Side-chain requirements of an antibody Fv modelled against chorismate mutase

This site on chorismate mutase from Eubacteriaceae poses a mixed chemical problem. Its helices set aspartates, glutamines, a lysine and an arginine beside leucine, valine and phenylalanine, so a binder must cover nonpolar surface while accommodating charged and polar groups. All structures and binding outcomes here are computed predictions, not measurements.

Target sequence, possibly a single domain: MSELDLSEIREEIDRIDRQMIALFQKRLDCVCDVARYKHANGLPIFDETREKAVIAKRQAQVEPEIKAAVGQFMQAVMDTCKLVEADVIDQLEKFH

Starting Fv: VH: EVQLVESGGGLVKPGGSLKLSCAASGFDFDDNSLSWVRQTPEKRLEWVAMIHRFGGYTYYPDSVKGRFTISRDNAKNTLYLQMSSLRSEDTAMYYCARVFLFLALDYWGQGTLVTVSS VL: DIQMTQSPASQSASLGESVTITCLASQTVYFFLAWYQQKPGKSPQLLIYAYSSLADGVPSRFSGSGSGTKFSFKISSLQAEDFVSYYCQQGLLPPITFGGGTKLEIK

Here is the predicted structure of the unmutated complex.
């Protein structure tokens, strides 16, 4: 018989969320470094097909029942990171 | 516990050379970008070099480009700064620092003093 | 290069007061701003990154705010150990640049 305690469940979710935020910040920092690298080497910033490949790769790692949820999650993560990447790219382009 | 320990500072004449070392411990050295920052006698902080964790990408401000070279030896957990063609304005306390998120610097060594004087 | 203009250069205050230090960037740095504390004879220590996020172990009396080009750093309820120097730093574009510093002195 499982006994559910909402307070304990919320504490576990909070712990998980802290780990997710730490990893998201690392992801975002990497995205900023990619923008700086491309600028330093004169590479084009645009790469529209990589987004679909990343989503497909992450969906392949999970059971069919949650593939749609993983796809939506990864899309939201990448969309948020692209906003920050665009800010960095905008500043890099203004200097040249 | 993260530790960064600089060494190799000293007195050097203008036009001379000096190599600084930074021994790192308490973190995954390979997986972290590192930087050298100097503090002038006027207490201004000046960034002087950064090396990315991938080992292939280095950055320098114009004031030291061509004169200073940052490098790392991941097998020894050691960061280096090779300084050449030293000038009096290079006199400063030189810090080794770990690059954190968004190019913030979360751990700094105690510093090693470089004095460039006739 | 992105210039960081920090003000004031020095500030006097009494224990228990609050102070605010301002950093102005020559162009937007978005959220890429950090604040450092430096005690005499010691290296700088990170207090705040991403303009408002406290580094681990930093007391909550320290806070950061602002956006774009104008950023503020506040110390509430000043303690004796807070009367030291502070620096801002932008992390958007190399070269990484610092403000000129603020020395906080006890009245």
């Amino acid at each position: 018989m499982s006994e559910l305690d909402l307070s304990e469940i919320r504490e576990e979710i909070d712990r998980i969320d802290r780990q997710m935020i730490a990893l998201f910040q690392k992801r975002l920092d990497c995205v900023c470094d990619v923008a700086r690298y491309k600028h330093a080497n004169g590479l084009p910033i645009f790469d529209e097909t990589r987004e679909k490949a990343v989503i497909a790769k992450r969906q392949a790692q999970v059971e069919p029942e949650i593939k749609a949820a993983v796809g939506q999650f990864m899309q939201a993560v990448m969309d948020t990171c692209k906003l920050v990447e665009a800010d960095v790219i905008d500043q890099l382009e203004k200097f040249h | 516990e993260v530790q960064l320990v600089e060494s190799g500072g000293g007195l050097v004449k203008p036009g001379g050379s000096l190599k600084l070392s930074c021994a790192a411990s308490g973190f995954d050295f390979d997986d972290n970008s590192l930087s050298w920052v100097r503090q002038t006698p006027e207490k201004r902080l000046e960034w002087v070099a950064m090396i990315h964790r991938f080992g292939g990408y280095t950055y320098y401000p114009d004031s030291v480009k061509g004169r200073f070279t940052i490098s790392r030896d991941n097998a020894k957990n050691t960061l280096y700064l090779q300084m050449s063609s030293l000038r009096s304005e290079d006199t400063a306390m030189y810090y080794c620092a770990r690059v954190f998120l968004f190019l913030a610097l979360d751990y700094w060594g105690q510093g090693t003093l470089v004095t460039v004087s006739s | 290069d992105i210039q960081m203009t920090q003000s004031p250069a020095s500030q006097s205050a009494s224990l228990g007061e609050s102070v605010t230090i301002t950093c102005l960037a020559s162009q937007t740095v978005y959220f890429f701003l950090a604040w450092y504390q430096q005690k005499p004879g010691k290296s700088p220590q990170l207090l705040i990154y991403a303009y408002s996020s406290l580094a681990d172990g930093v007391p909550s009396r320290f806070s950061g705010s602002g956006s774009g080009t104008k950023f503020s750093f506040k110390i509430s309820s000043l303690q004796a150990e807070d009367f030291v120097s502070y620096y801002c730093q932008q992390g958007l574009l190399p070269p990484i640049t610092f403000g000129g510093g603020t020395k906080l002195e006890i009245k």

Numbering is sequential along each chain. Antibody residues are labelled HC (heavy chain) or LC (light chain), and unlabelled residues belong to the target. Each mutant is made from, and compared with, the best design so far, called the working design.

The first mutant, HC p.Tyr57Arg + p.Leu103Ala, replaces a ring that rests on target Tyr37 and a leucine that lies against Arg36. If tested, it should come out behind the working design. No reliable binding pose emerges. Alanine probably covers too little of Arg36, although the loss of ring packing could matter as much.

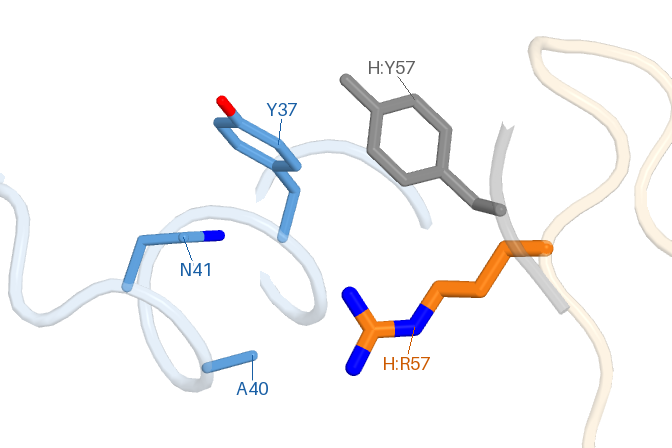
HC p.Tyr57Arg near target Tyr37, Ala40 and Asn41, with the old side chain gray, the new one orange and target residues blue, as in all close-ups. Dashes in these pictures mark polar contacts in a single prediction; a bond that most other predictions lack is treated as absent in the text.

HC p.Leu101Gly + LC p.Tyr30Arg removes a leucine spanning Gln25, Lys26 and Asp29 and a tyrosine touching Asp87. Predicted binding goes down, and the placement becomes uncertain. Arginine could in principle pair with Asp87, but any such benefit seems insufficient when glycine strips away a whole packing side chain.

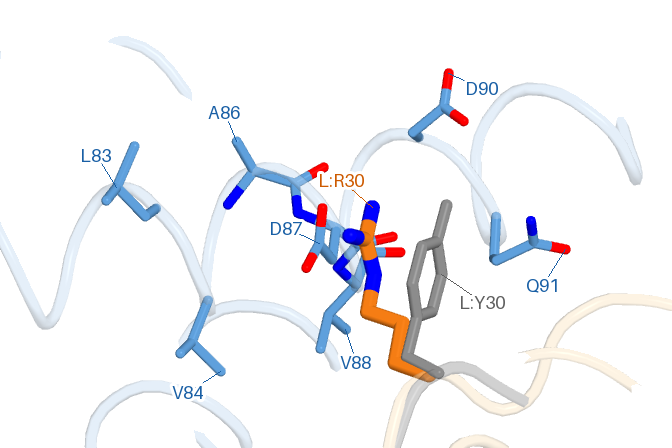
LC p.Tyr30Arg, overlaid on the earlier pose, near target Val84, Asp87, Val88 and Gln91.

In HC p.Phe102Pro + LC p.Thr28Ile, the original phenylalanine contacts Leu28 and Asp29 and hydrogen-bonds to Asp29 through its backbone, while the threonine only grazes Gln91. With these substitutions, the binder is predicted to underperform the working design. Its pose is unresolved. Proline lacks both an aromatic ring and a backbone NH, so it could disrupt both kinds of contact.

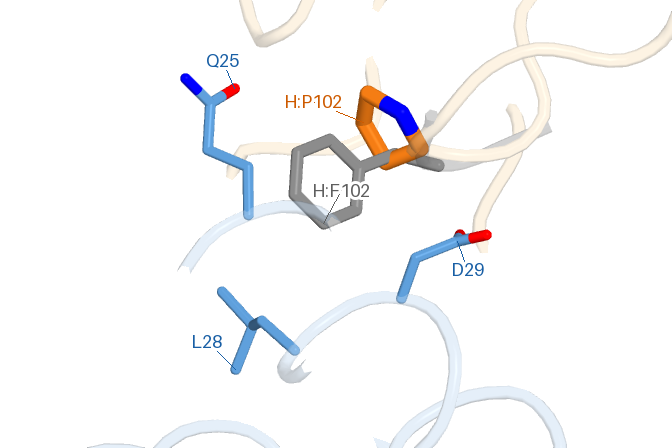
HC p.Phe102Pro, overlaid on the earlier pose, beside target Gln25, Leu28 and Asp29.

HC p.Phe102Leu + LC p.Thr28Ser revisits the same contacts with milder changes. This mutant should come out behind the working design, again without a dependable pose. Leucine retains the NH and the nonpolar character, which suggests that the ring's size or shape matters, though the serine may contribute.

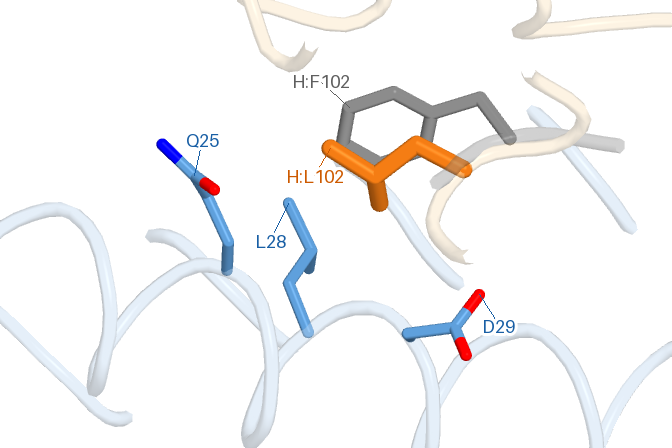
HC p.Phe102Leu beside target Gln25, Leu28 and Asp29.

LC p.Gln27Trp + p.Leu92Asp replaces a glutamine lying on Phe95 and a leucine that touches Gln91 and bonds to Arg36 through its backbone. Computed binding goes down, and no convincing complex forms. Aspartate may be costly to shield from water here despite the nearby arginine, or tryptophan may be too bulky.

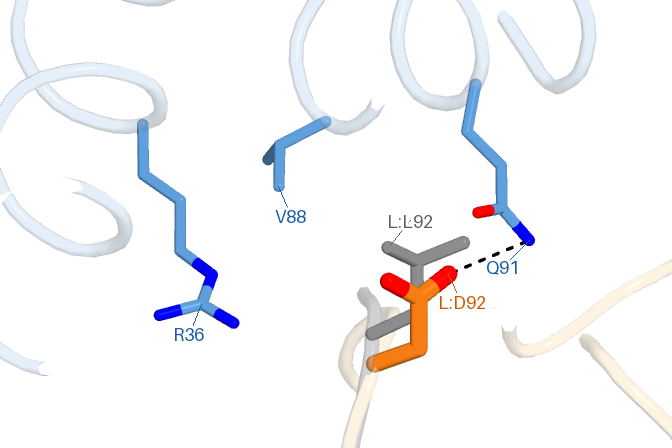
LC p.Leu92Asp near target Arg36, Val88 and Gln91.

HC p.Leu103Tyr + LC p.Tyr51Ile + p.Ser53Asn changes the leucine against Arg36 and two residues with no lasting target contact. In the model, the binder appears to roughly match the working design, which is retained. HC Tyr103 still covers Arg36 and adds a hydrogen bond to Asp33. LC Ile51 makes no steady contact, LC Asn53 brushes Gln25, and LC Tyr30 gains Val88. The added contacts bring no clear net benefit.

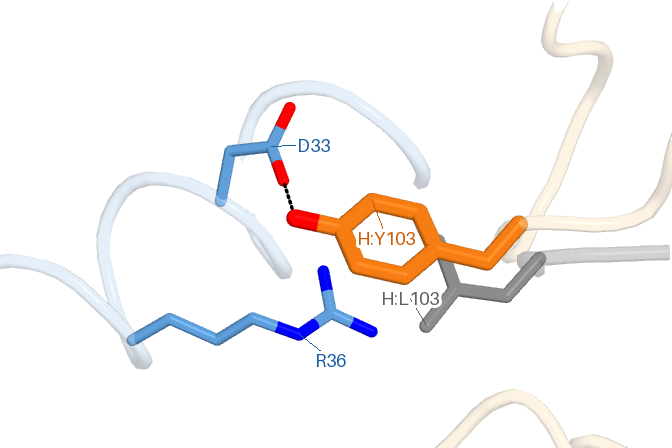
HC p.Leu103Tyr with target Asp33 and Arg36.

HC p.Leu103Tyr + LC p.Tyr30Leu + p.Leu92Phe alters the residues resting on Arg36, Asp87 and Gln91, respectively. If tested, it should come out ahead, and it becomes the working design. HC Tyr103 again bonds to Asp33 and covers Arg36. LC Leu30 shifts to Val88 and Gln91. LC Phe92 keeps the backbone bond and contacts Val88, Gln91 and target Leu92, which LC Leu93 releases. Better nonpolar coverage around Val88 is a plausible cause, but no substitution is isolated.

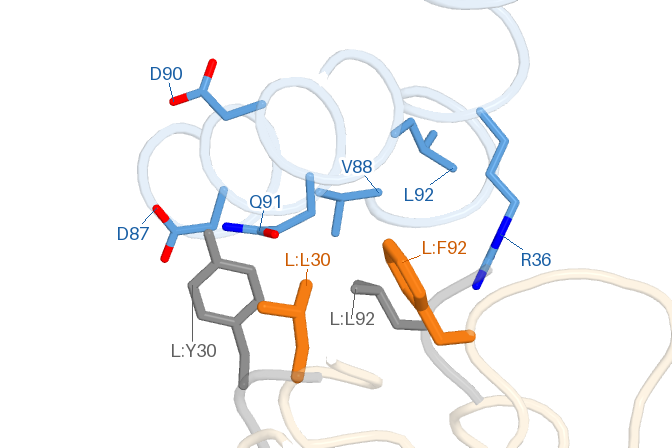
LC p.Leu92Phe + p.Tyr30Leu among target Arg36, Asp87, Val88, Gln91 and Leu92.

HC p.Leu101Gly + LC p.Tyr49Trp removes the leucine across Gln25, Lys26 and Asp29, together with a framework tyrosine hydrogen-bonded to Gln25. Predicted binding falls sharply, leaving no trustworthy pose. Both supports for Gln25 are probably compromised, since glycine offers no side chain and tryptophan no hydroxyl.

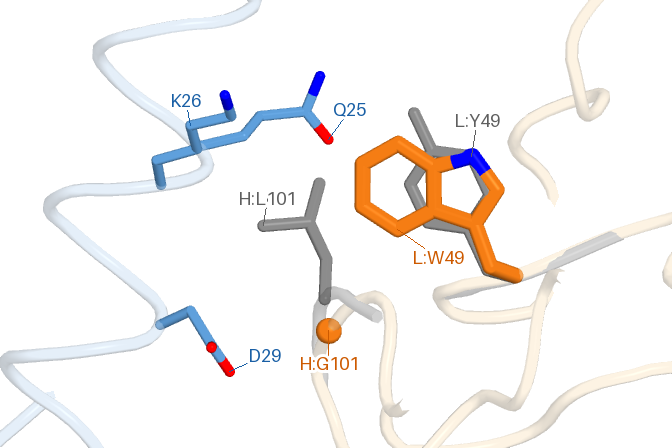
HC p.Leu101Gly + LC p.Tyr49Trp, overlaid on the earlier pose, by target Gln25, Lys26 and Asp29.

HC p.His52Thr + p.Phe102Val replaces a histidine in marginal contact with Asp33 and the ring on Leu28 and Asp29. With this pair in place, the binder is expected to underperform the working design by a wide margin. Docking is uncertain. Short, branched valine probably cannot fill the ring's space, consistent with the earlier leucine result.

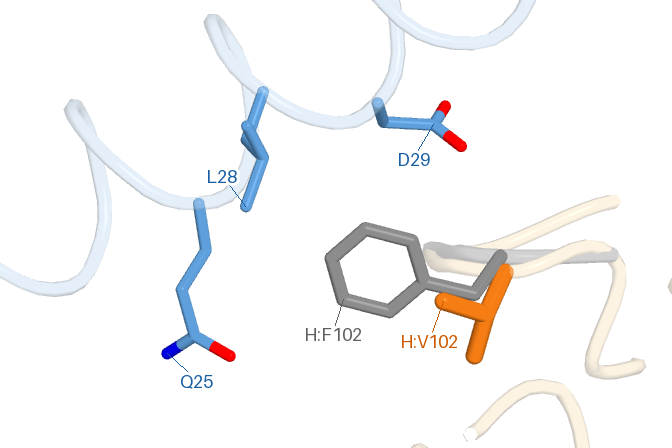
HC p.Phe102Val, overlaid on the earlier pose, beside target Gln25, Leu28 and Asp29.

HC p.Phe102Lys + LC p.Phe92Asp puts charges in place of two rings, one on Leu28 and Asp29, the other on Val88, Gln91 and target Leu92. The mutant should come out far behind the working design, and it has no settled pose. Although Asp29 and Arg36 offer opposite charges nearby, these positions seem better served by nonpolar packing.

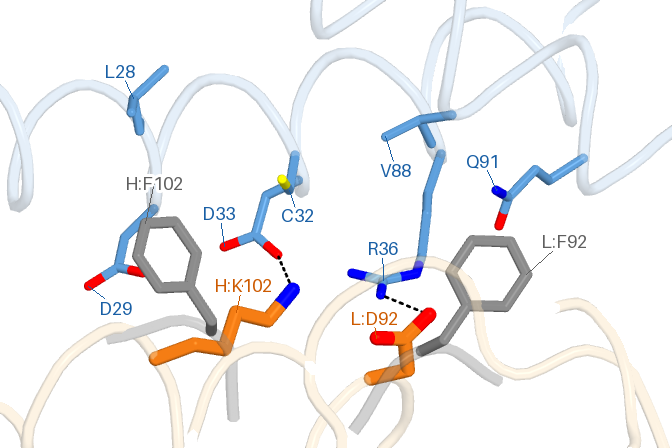
HC p.Phe102Lys + LC p.Phe92Asp near target Leu28, Asp29, Arg36, Val88 and Gln91.

HC p.Asn32Asp + p.Ala104Ser + LC p.Ala55Met + p.Phe92Leu changes three residues without steady contacts and restores leucine in place of the ring on Val88, Gln91 and target Leu92. Predicted binding goes up, and all four substitutions are carried forward. LC Leu92 keeps the Arg36 backbone bond, Val88 and Gln91 but loses target Leu92, while HC His52 now packs against Asp33. The other three still make no steady contact. A ring is evidently dispensable at LC 92, but the source of the gain is unclear.

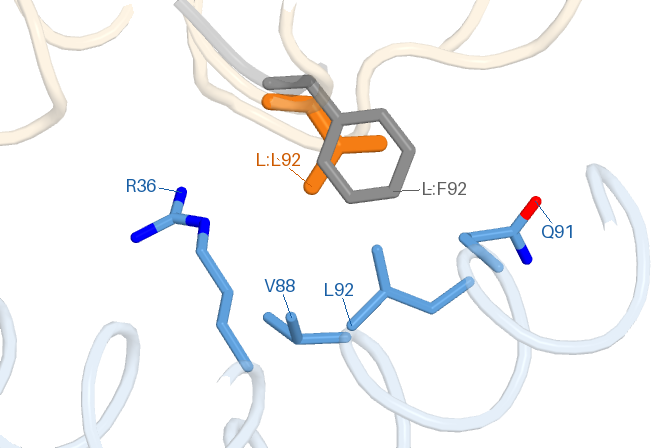
LC p.Phe92Leu with target Arg36, Val88, Gln91 and Leu92.

HC p.Phe100Lys + LC p.Phe31Trp exchanges one phenylalanine that skims Asp29 and another that sits on Val84. So modified, the modelled binder appears to fall far short of the working design, with no credible pose. Tryptophan may crowd Val84, or HC Phe100 may support its loop in a way lysine cannot.

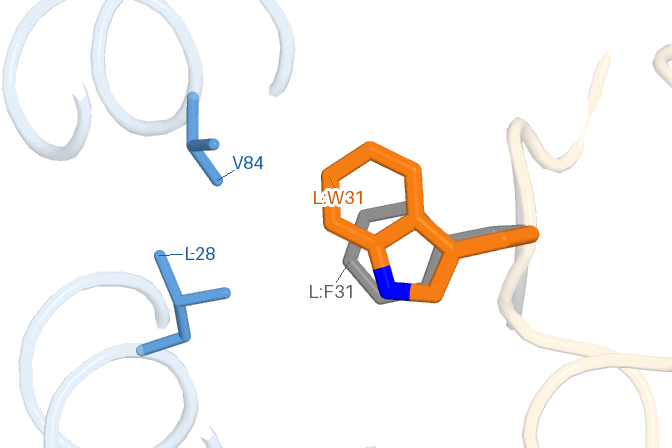
LC p.Phe31Trp near target Leu28 and Val84.

HC p.Arg53Ser + p.Leu101Phe + LC p.Phe31Ser + p.Phe32Gly replaces an arginine salt-bridged to Asp29 and Asp33, the leucine across Gln25, Lys26 and Asp29, and two rings covering Val84, Cys32 and Val88. If tested, it should come out far behind the working design. The model cannot place it reliably. Losing charge pairing and two rings together is a likely explanation, so little can be inferred about HC Phe101.

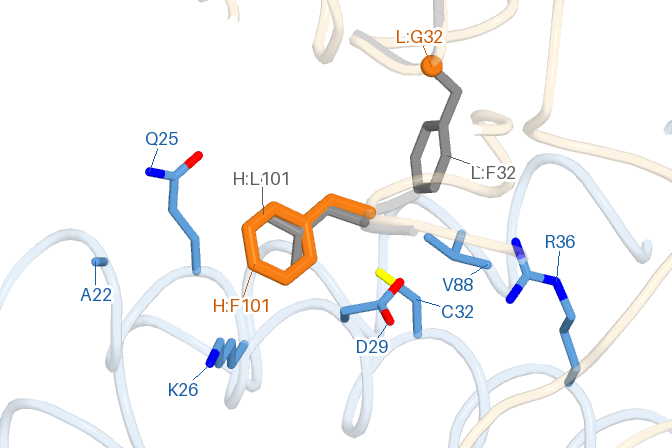
HC p.Leu101Phe + LC p.Phe32Gly, overlaid on the earlier pose, near target Gln25, Lys26, Asp29, Cys32 and Val88.

HC p.His52Arg + p.Leu101Tyr + LC p.Gln27Leu + p.Gly91Leu alters a histidine now hydrogen-bonded to Asp33, the same leucine, the glutamine on Phe95 and a glycine whose backbone bonds to Arg36. Computed binding drops steeply, and the pose is indeterminate. Added bulk may crowd the interface, particularly at the glycine, but the four effects cannot be separated.

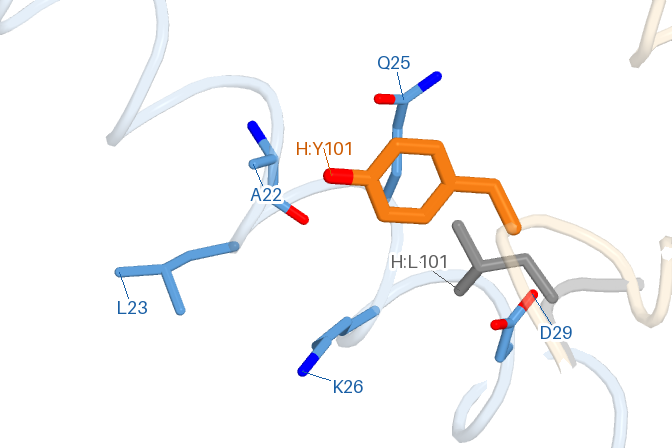
HC p.Leu101Tyr near target Gln25, Lys26 and Asp29.

LC p.Pro94Leu + p.Ile96Leu changes two residues of the third LC loop, neither in steady contact with the target. With both in place, the binder is predicted to outbind the working design, which it replaces. Neither leucine makes a lasting target contact, but HC Phe102 gains Cys32. An indirect adjustment of the loops is possible, though the contacts do not establish it.

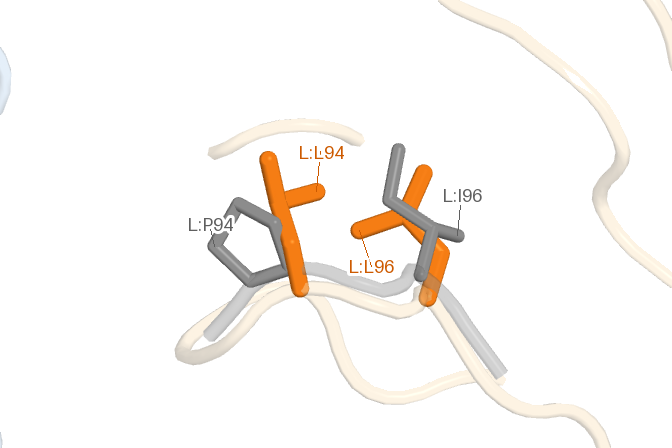
LC p.Pro94Leu + p.Ile96Leu, with no target residue close enough to be drawn.

HC p.Val99Thr + LC p.Leu93Val changes a valine with no steady contact and a leucine lying against target Leu92 and Phe95. The mutant should come out ahead, and both substitutions are kept. HC Thr99 forms no stable contact and LC Val93 only grazes target Leu92, so the contacts do not explain the gain.

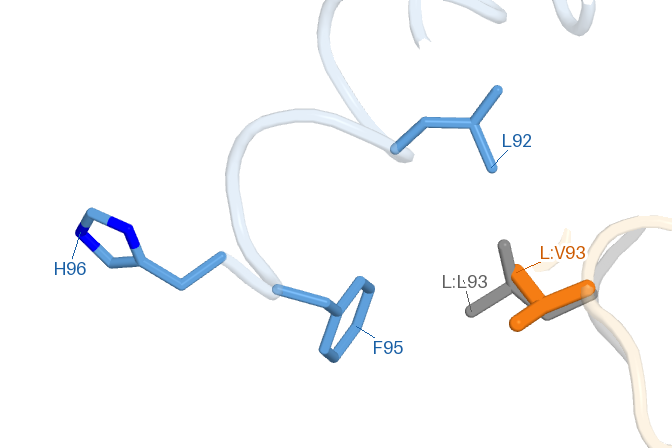
LC p.Leu93Val near target Leu92, Phe95 and His96.

This last mutant is the best design overall, with a confidently modelled interface and far better predicted binding than the start. It carries HC p.Asn32Asp + p.Val99Thr + p.Leu103Tyr + p.Ala104Ser and LC p.Tyr30Leu + p.Ala55Met + p.Leu93Val + p.Pro94Leu + p.Ile96Leu.

Final Fv: VH: EVQLVESGGGLVKPGGSLKLSCAASGFDFDDDSLSWVRQTPEKRLEWVAMIHRFGGYTYYPDSVKGRFTISRDNAKNTLYLQMSSLRSEDTAMYYCARTFLFYSLDYWGQGTLVTVSS VL: DIQMTQSPASQSASLGESVTITCLASQTVLFFLAWYQQKPGKSPQLLIYAYSSLMDGVPSRFSGSGSGTKFSFKISSLQAEDFVSYYCQQGLVLPLTFGGGTKLEIK

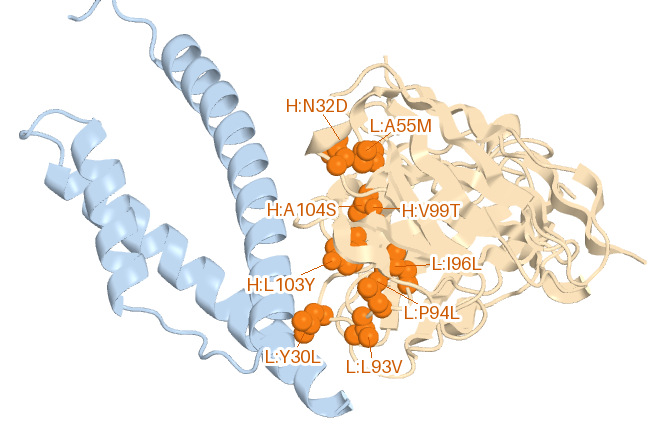
The final complex, with the target pale blue, the binder pale orange and side chains that differ from the start as orange spheres.

The predictions favor nonpolar packing supported by specific polar bonds. HC Leu101 spans Gln25, Lys26 and Asp29, and HC Phe102 covers Leu28, Asp29 and Cys32. HC Arg53 pairs with Asp29, HC His52 and Tyr103 hydrogen-bond to Asp33, and HC Phe54 rests on Cys30 and Asp33. LC Tyr49 bonds to Gln25, and LC Gln27 meets Phe95. The patch around Val84 and Val88 suits leucine at LC 30, phenylalanine at LC 31 and 32, and leucine or phenylalanine at LC 92. Arg36 takes backbone bonds from LC Gly91 and Leu92 and packing from HC Tyr103.

With the caveat that every substitution is assessed in combination, the predictions argue against replacing HC Leu101 or Phe102, stripping the LC rings, or adding charge at packing positions merely because an opposite charge lies nearby. They also favor exploring loop residues that make no direct target contact.